# Side-chain replacements in a nanobody against the copper chaperone PCu(A)C

The target is the copper chaperone PCu(A)C from Pseudomonadota.

Target sequence: MIRALARPALLGAALLATGLAGCGEAPVLRVDHAYVRLSAVKGNPSAAYFTVHGGPAATRLLSVTSPFVVKSELHASMQHNGAAMMMPERAIDVPAKAELTFAPGGRHAMFYDVNESVKPGGRIPLVFTFADNSRIEVTAPVIAAGDSAPKE

Starting nanobody, numbered sequentially along its chain: QVQLVESGGGLVQAGGSLRLSCTASGRTSSLYAVAWFRQAPGKERDRVSAIYLKVGLTWYHDSVKGRFTISRDNAKNTVYLQMNSLKPEDTAVYYCAALKRLRGIGAESYDYWGQGTQVTVSS

This is the structural model for those sequences.
Amino acid sequence: MIRALARPALLGAALLATGLAGCGEAPVLRVDHAYVRLSAVKGNPSAAYFTVHGGPAATRLLSVTSPFVVKSELHASMQHNGAAMMMPERAIDVPAKAELTFAPGGRHAMFYDVNESVKPGGRIPLVFTFADNSRIEVTAPVIAAGDSAPKE
Amino acid sequence: QVQLVESGGGLVQAGGSLRLSCTASGRTSSLYAVAWFRQAPGKERDRVSAIYLKVGLTWYHDSVKGRFTISRDNAKNTVYLQMNSLKPEDTAVYYCAALKRLRGIGAESYDYWGQGTQVTVSS
């Protein structure tokens, strides 16, 4: 007498974790991976880098500011006769659900006259202002010109 | 929700010192920053110094660096502005102001204001 092994359905318990993944799917306008690279040369501008994640609707990034920075400008790469050029921009389009990375060699914010209290290894508060009048505050690590980019 | 009361203003000779106090009451644990602004007659209200509580940074206007020091006593919910080597151009009404959230830099972004305290520096 050989009984067939009843293998009960073990399937139901393995799927409970997938329900939690669905709870946070709505896009939210947010900024992460922000950092500031200080200029090595006194009087030269410093740069801010970050990632903008578009929310449910398109918007535009109007400015990135700090109480510790006198003047800031947004710069974006543009194609001109097949060559990339860095151009000042009044605003940068943020499509719905987009991921826009501001990285070295690409888009960034130029920071002029960063306050001397801001040091490598420290932090700086940043304010991101969007066309819908929303404002996002982040606290960003500050690195020296020669440092590796933070992983956060 | 938050009330700010300044004290410590007065008349002082050039080269003298004053310490301003700003005592906060109400829901003070959520404050992002406390700043001192000043307004001289016929001039705009200018940010003099700030302490950014959430990030642990202080800021000074160039005109006061090395002379003024902002500090905080958490136990007393009080922010101080120690003003040394005072000059006649430091004469102004000094205002304490507080931010709930960092939404901007200028005076228009500040949520709570004290009544102001007069500082007069005679030559």

All structures and binding effects described here come from computation rather than measurement.

## 1. L102H and R103Y

Replacing two CDR3 residues together, L102H and R103Y, is predicted to diminish binding greatly. The original leucine lies against target P67, P125, V127 and E137, whereas the more polar histidine only grazes E137. Y103 meets target P125 and E137, and its backbone hydrogen bond shifts from target R135 to E137.

Elsewhere, binder Y32 loses hold of target E137, and binder W59 loses its hydrogen bond to the target P67 backbone. Lost nonpolar contact is a plausible cause, but the replacements cannot be judged separately. The starting design remains the parent sequence.

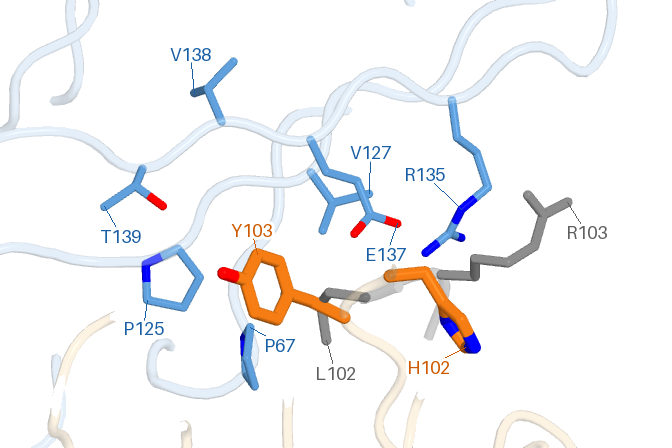
L102H and R103Y near target P125, V127 and E137, with the old binder laid onto the new pose, old side chains gray, new ones orange and target residues blue. Dashes in these pictures mark polar contacts in a single prediction; some don't hold up in repeat predictions, and the text doesn't count them.

## 2. Y32W and I105Y

With Y32W in CDR1 and I105Y in CDR3, predicted binding is stronger. Like the tyrosine before it, W32 touches and hydrogen-bonds to target E137, but its broader ring also reaches P125 and T139. I105 rests against target S66 and P67; Y105 keeps the proline contact and hydrogen-bonds to the S66 backbone.

Neighbors adjust too. Binder V55 gains target R123 and I124, and binder L57 gains target V118. Binder W59 loses its hydrogen bond to target P67, and binder L102 leaves target P67 and P125. Wider coverage of the target's strands may explain the gain, although neither replacement is isolated. Both enter the parent sequence.

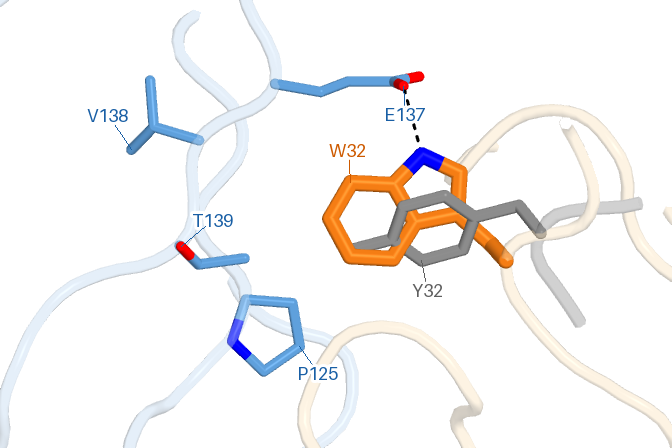
Y32W with target P125, E137, V138 and T139.

## 3. Y52L

The CDR2 replacement Y52L is predicted to be strongly deleterious. In the parent sequence, the tyrosine ring sits against target P67 and F68, and with leucine no reliable pose emerges. Flat aromatic faces pair well with proline and phenylalanine rings, so hydrophobicity alone may be insufficient here. Y52 stays.

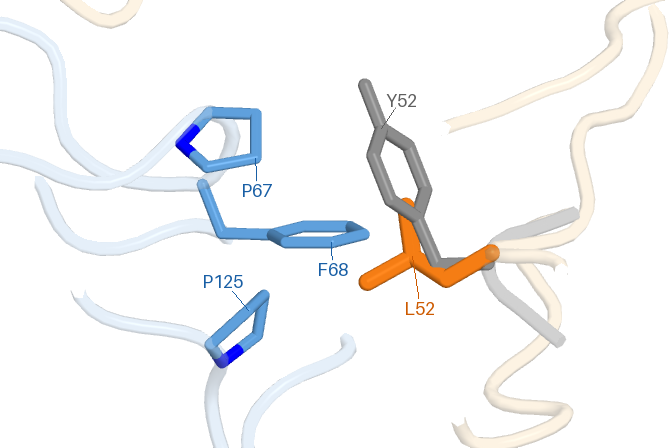
Y52L beside target P67, F68 and P125.

## 4. L102V

Predicted binding is much weaker with L102V in CDR3. The parent's leucine contacts target V127 and E137, while its backbone hydrogen-bonds to target R135 and E137. The variant cannot be placed with confidence. Valine is shorter and branches next to the backbone, so it may fail to reach V127 while those bonds stay aligned. The leucine is kept.

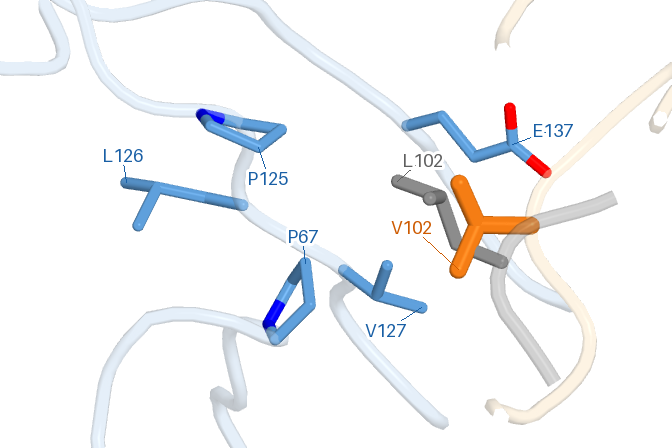
L102V among target P125, V127 and E137.

## 5. L102T

At the same position, L102T is also predicted to diminish binding sharply. The binding mode becomes uncertain, leaving no counterpart to the leucine's contacts with target V127 and E137. Threonine has roughly valine's shape, with a hydroxyl in place of a methyl group. Since both fare poorly, shape probably matters beyond polarity. The parent sequence is unchanged.

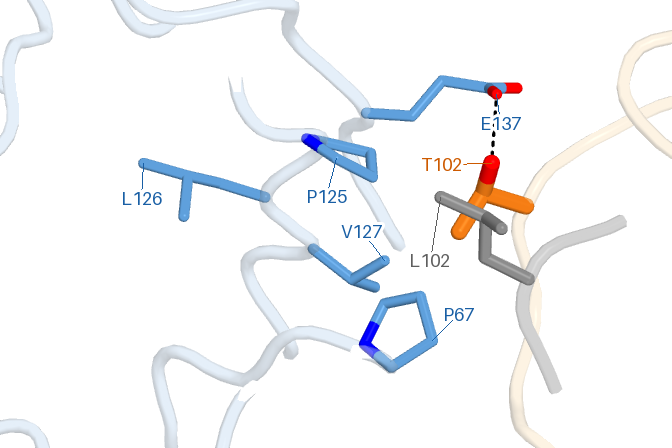
L102T among target P125, V127 and E137.

## 6. L57S and L102V

Combining L57S in CDR2 with L102V gives far weaker predicted binding. Binder L57 normally touches target F68 and V118, a nonpolar surface that a small, polar serine would cover poorly. No dependable pose is found, but L102V alone already has that effect, so the serine's own cost is unknown. Neither replacement is retained.

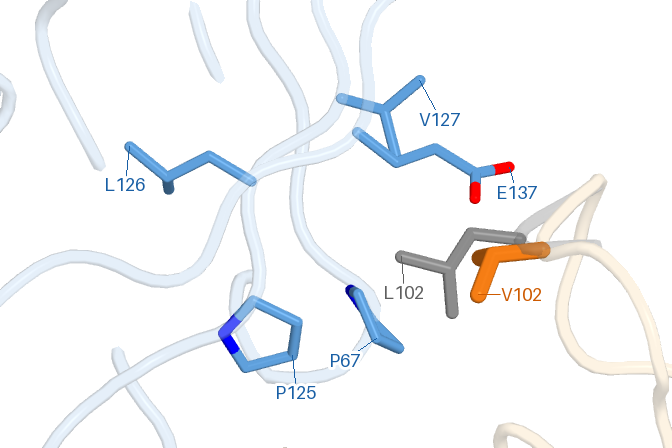
L102V near target V127 and E137, with the variant laid onto the parent's pose.

## 7. V55G and Y105F

The pairing of V55G in CDR2 with Y105F in CDR3 is predicted to be highly deleterious. Binder V55 lies across target R123, I124, P125 and T139, and glycine removes that side chain while making the loop more flexible. Phenylalanine at 105 lacks the hydroxyl available to tyrosine for bonding to the target S66 backbone. The variant has no convincing placement, and either change could contribute. Both are discarded.

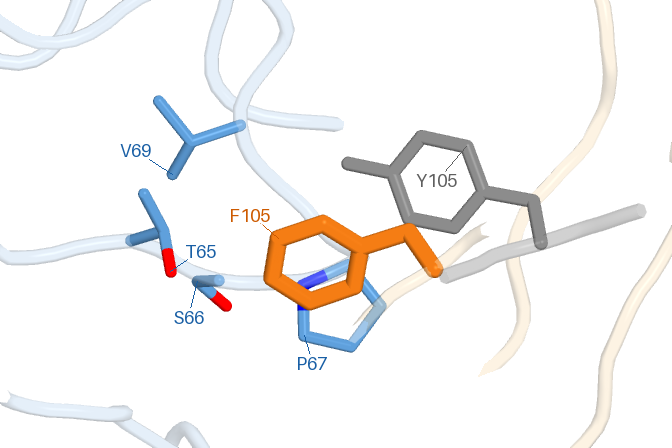
Y105F beside target T65, S66, P67 and V69.

## 8. Y52W and L102V

A variant carrying Y52W and L102V is predicted to bind much more weakly. Tryptophan would offer target P67 and F68 a larger ring than tyrosine does, but the modelled complex is too uncertain to show whether it fits. Because L102V is damaging by itself, this says little about tryptophan at 52. The parent sequence stands.

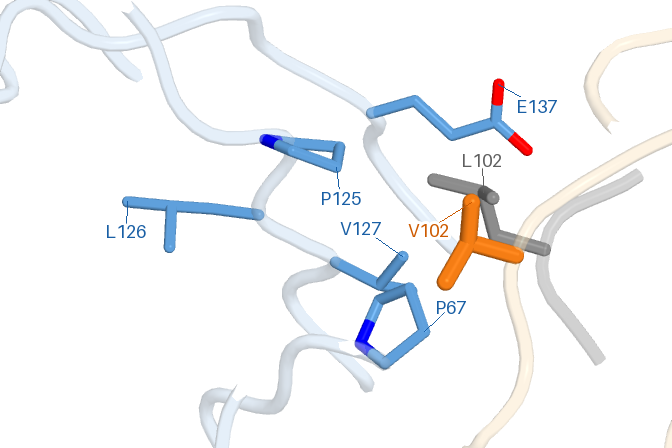
L102V with target P67, P125, V127 and E137.

## 9. T58W

In CDR2, T58W is predicted to diminish binding substantially. The threonine hydrogen-bonds to target S117 through its backbone, and the tryptophan variant yields no trustworthy pose. In principle, tryptophan could make the same bond, so the contacts do not explain the loss directly. Its bulk may displace the backbone or neighboring binder residues L57 and W59. T58 is retained.

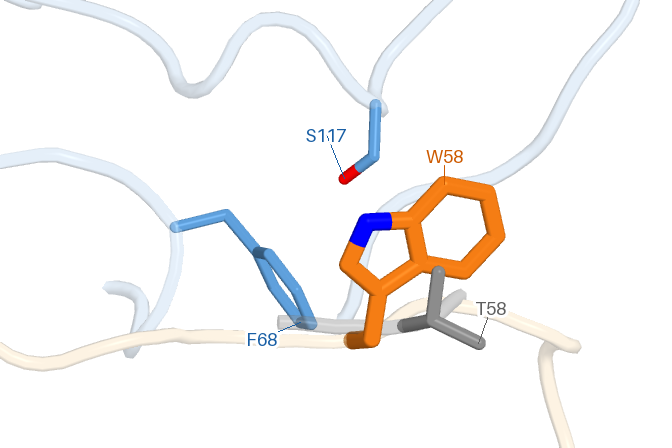
T58W near target F68 and S117.

## 10. W59T and L102R

Predicted binding is far weaker when W59T in CDR2 accompanies L102R. Threonine removes the large ring that meets target F68, while arginine brings a long, charged side chain to the leucine's place beside target V127. Target E137 is a potential salt-bridge partner, but without a credible pose there is no evidence of such a bond. The loss cannot be divided between the replacements, and neither is adopted.

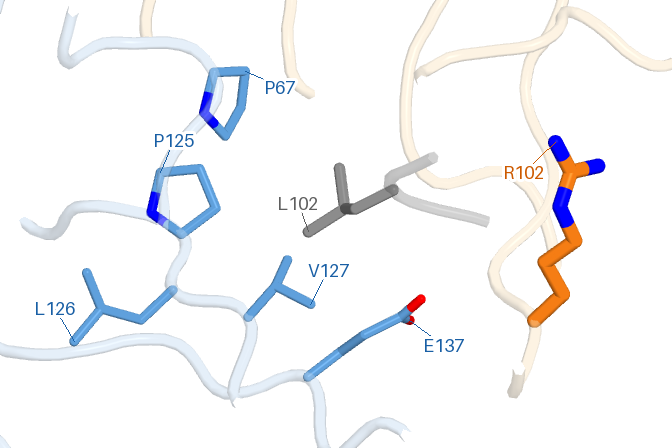
L102R near target V127 and E137, with the variant laid onto the parent's pose.

## 11. Y105A

Trimming CDR3 with Y105A is predicted to boost binding. The tyrosine touches target P67 and hydrogen-bonds to the target S66 backbone, whereas alanine makes no persistent contact with the target. The contacts do not account for the gain; a small residue may simply let the loop settle more comfortably.

Y105 is evidently dispensable, which suggests, without proving, that Y32W helps in variant 2 and V55G harms in variant 7. A105 joins W32 in the parent sequence.

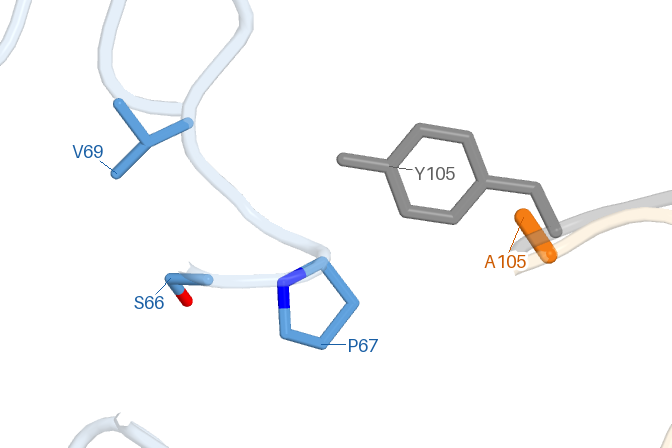
Y105A beside target S66, P67 and V69.

## 12. L57K

The CDR2 replacement L57K is predicted to be severely deleterious. Leucine contacts target F68 and V118, but lysine meets target P67 instead, and the nanobody adopts a different pose. Burying a charge against the nonpolar patch would be costly, which may explain the rearrangement. L57 stays.

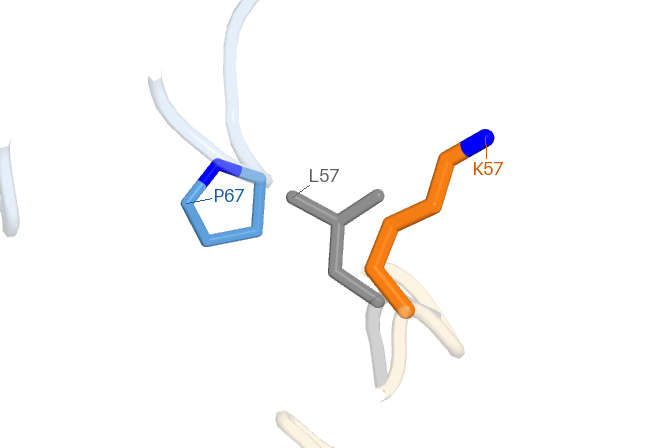
L57K near target P67, with the old binder laid onto the new pose.

## 13. Y52F

In CDR2, Y52F is predicted to be essentially neutral. Phenylalanine preserves the tyrosine's contacts with target P67 and F68. Read alongside Y52L, this suggests that the aromatic ring does the work and the hydroxyl adds little. With no clear gain, the parent sequence keeps tyrosine.

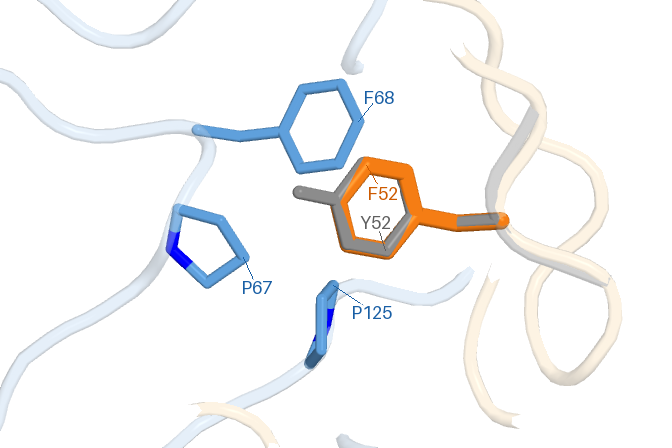
Y52F beside target P67, F68 and P125.

## 14. W32V and L57D

Together, W32V in CDR1 and L57D in CDR2 are predicted to diminish binding markedly. Valine can neither match the tryptophan's span over target P125, E137 and T139 nor supply a side-chain hydrogen bond to E137. Aspartate would put a negative charge against target F68 and V118. The pose is unresolved and either replacement could be responsible, so both are dropped.

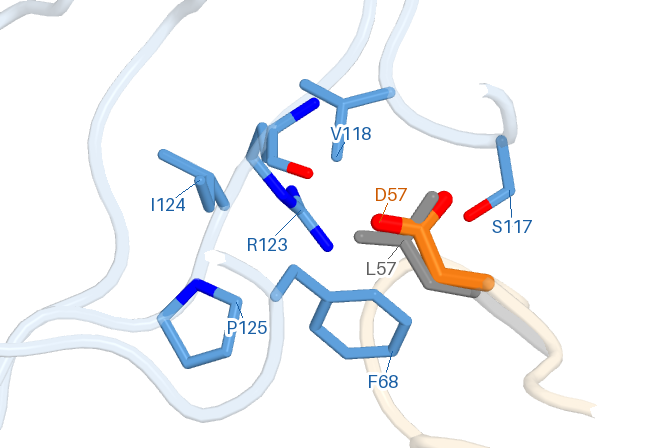
L57D near target F68, S117 and V118, with the variant laid onto the parent's pose.

## 15. L57I

With L57I, predicted binding is much weaker. Isoleucine still touches target F68, but its other partner is target S117 instead of V118. The two side chains are isomers of similar hydrophobicity, so the position of the branch probably matters. Both this variant and L57K lose V118, suggesting that leucine is valuable for joining it to F68. The leucine remains.

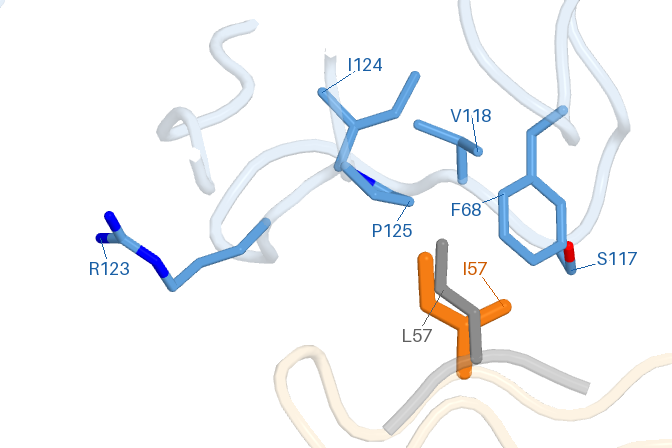
L57I with target F68, S117 and V118.

## 16. K54R and L102Y

Introducing K54R in CDR2 along with L102Y is predicted to be strongly deleterious. Binder K54 only brushes target T139, and arginine preserves its charge. Tyrosine at 102 puts a rigid ring where leucine fits against target V127 and E137. No well-defined pose results. The sensitivity of position 102 makes it the likelier cause, though K54R is not tested alone. Neither is carried forward.

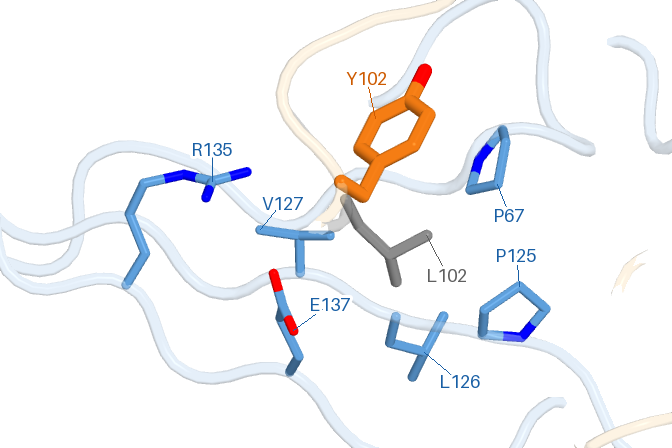
L102Y near target V127, R135 and E137, with the variant laid onto the parent's pose.

## 17. R101Y

In CDR3, R101Y is predicted to diminish binding. The arginine forms a salt bridge with target E137, whereas tyrosine makes only glancing contact with it. Losing the charge pair is the likely cause. The penalty is milder than those at neighboring position 102, suggesting a supporting role. R101 is kept.

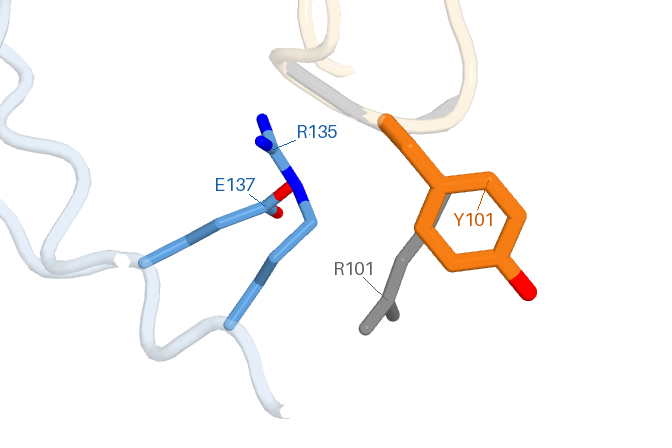
R101Y near target R135 and E137.

## 18. L102F

Predicted binding is far weaker with L102F. The leucine's contact with target V127 and its backbone bonds to target R135 and E137 give way to an uncertain pose. Phenylalanine is nonpolar but larger and flatter, while valine and threonine are smaller and also fare badly. The site therefore seems to select for leucine's particular shape, and the parent sequence retains it.

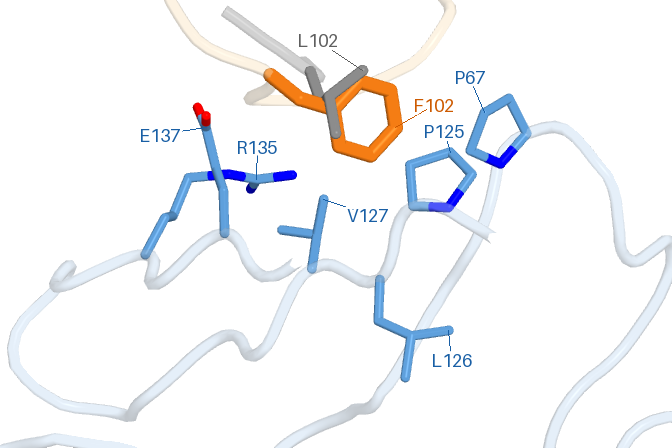
L102F among target V127, R135 and E137.

## What the target asks of a binder

The best design overall is variant 11, which differs from the start by Y32W and I105A. Its predicted binding is far stronger than the starting nanobody's, and its interface is modelled with confidence.

Final sequence: QVQLVESGGGLVQAGGSLRLSCTASGRTSSLWAVAWFRQAPGKERDRVSAIYLKVGLTWYHDSVKGRFTISRDNAKNTVYLQMNSLKPEDTAVYYCAALKRLRGAGAESYDYWGQGTQVTVSS

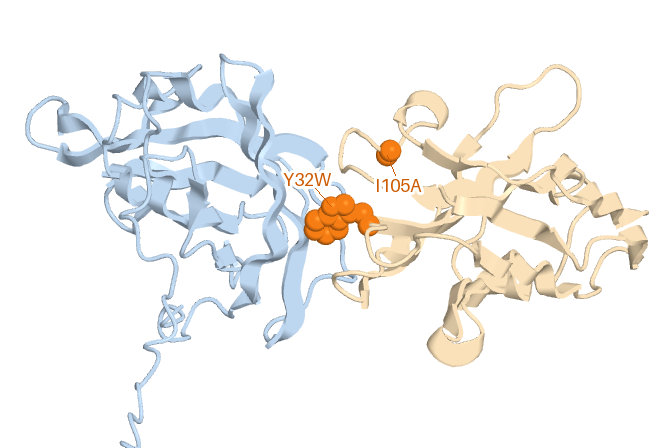
The whole final complex, with the target pale blue, the binder pale orange and the side chains that differ from the start as orange spheres.

On the target's strands, the predictions favor concentrating interactions around E137. Binder W32 hydrogen-bonds to it while covering target P125 and T139, and binder R101 supplies a complementary charge. Binder L102 fits against target V127, with its backbone bonded to R135 and E137. Binder V55 adds nonpolar coverage of target R123 to P125, although its contribution is never isolated.

On the target's loops, the predictions favor tyrosine or phenylalanine at binder position 52, against target P67 and F68, and leucine at 57, against target F68 and V118. Binder W59 also meets F68, binder T58 bonds to target S117 through its backbone, and framework K65 forms a salt bridge with target E116. The separate worth of W59 and K65 is untested. At binder position 105, alanine is preferred to tyrosine despite offering less contact.

The predictions disfavor removing the ring at 52 or the charge at 101, placing lysine at 57, and adding tryptophan's bulk at 58. Above all, they disfavor treating hydrophobic residues as interchangeable: at 57 and 102, even close relatives of leucine are expected to bind much more weakly.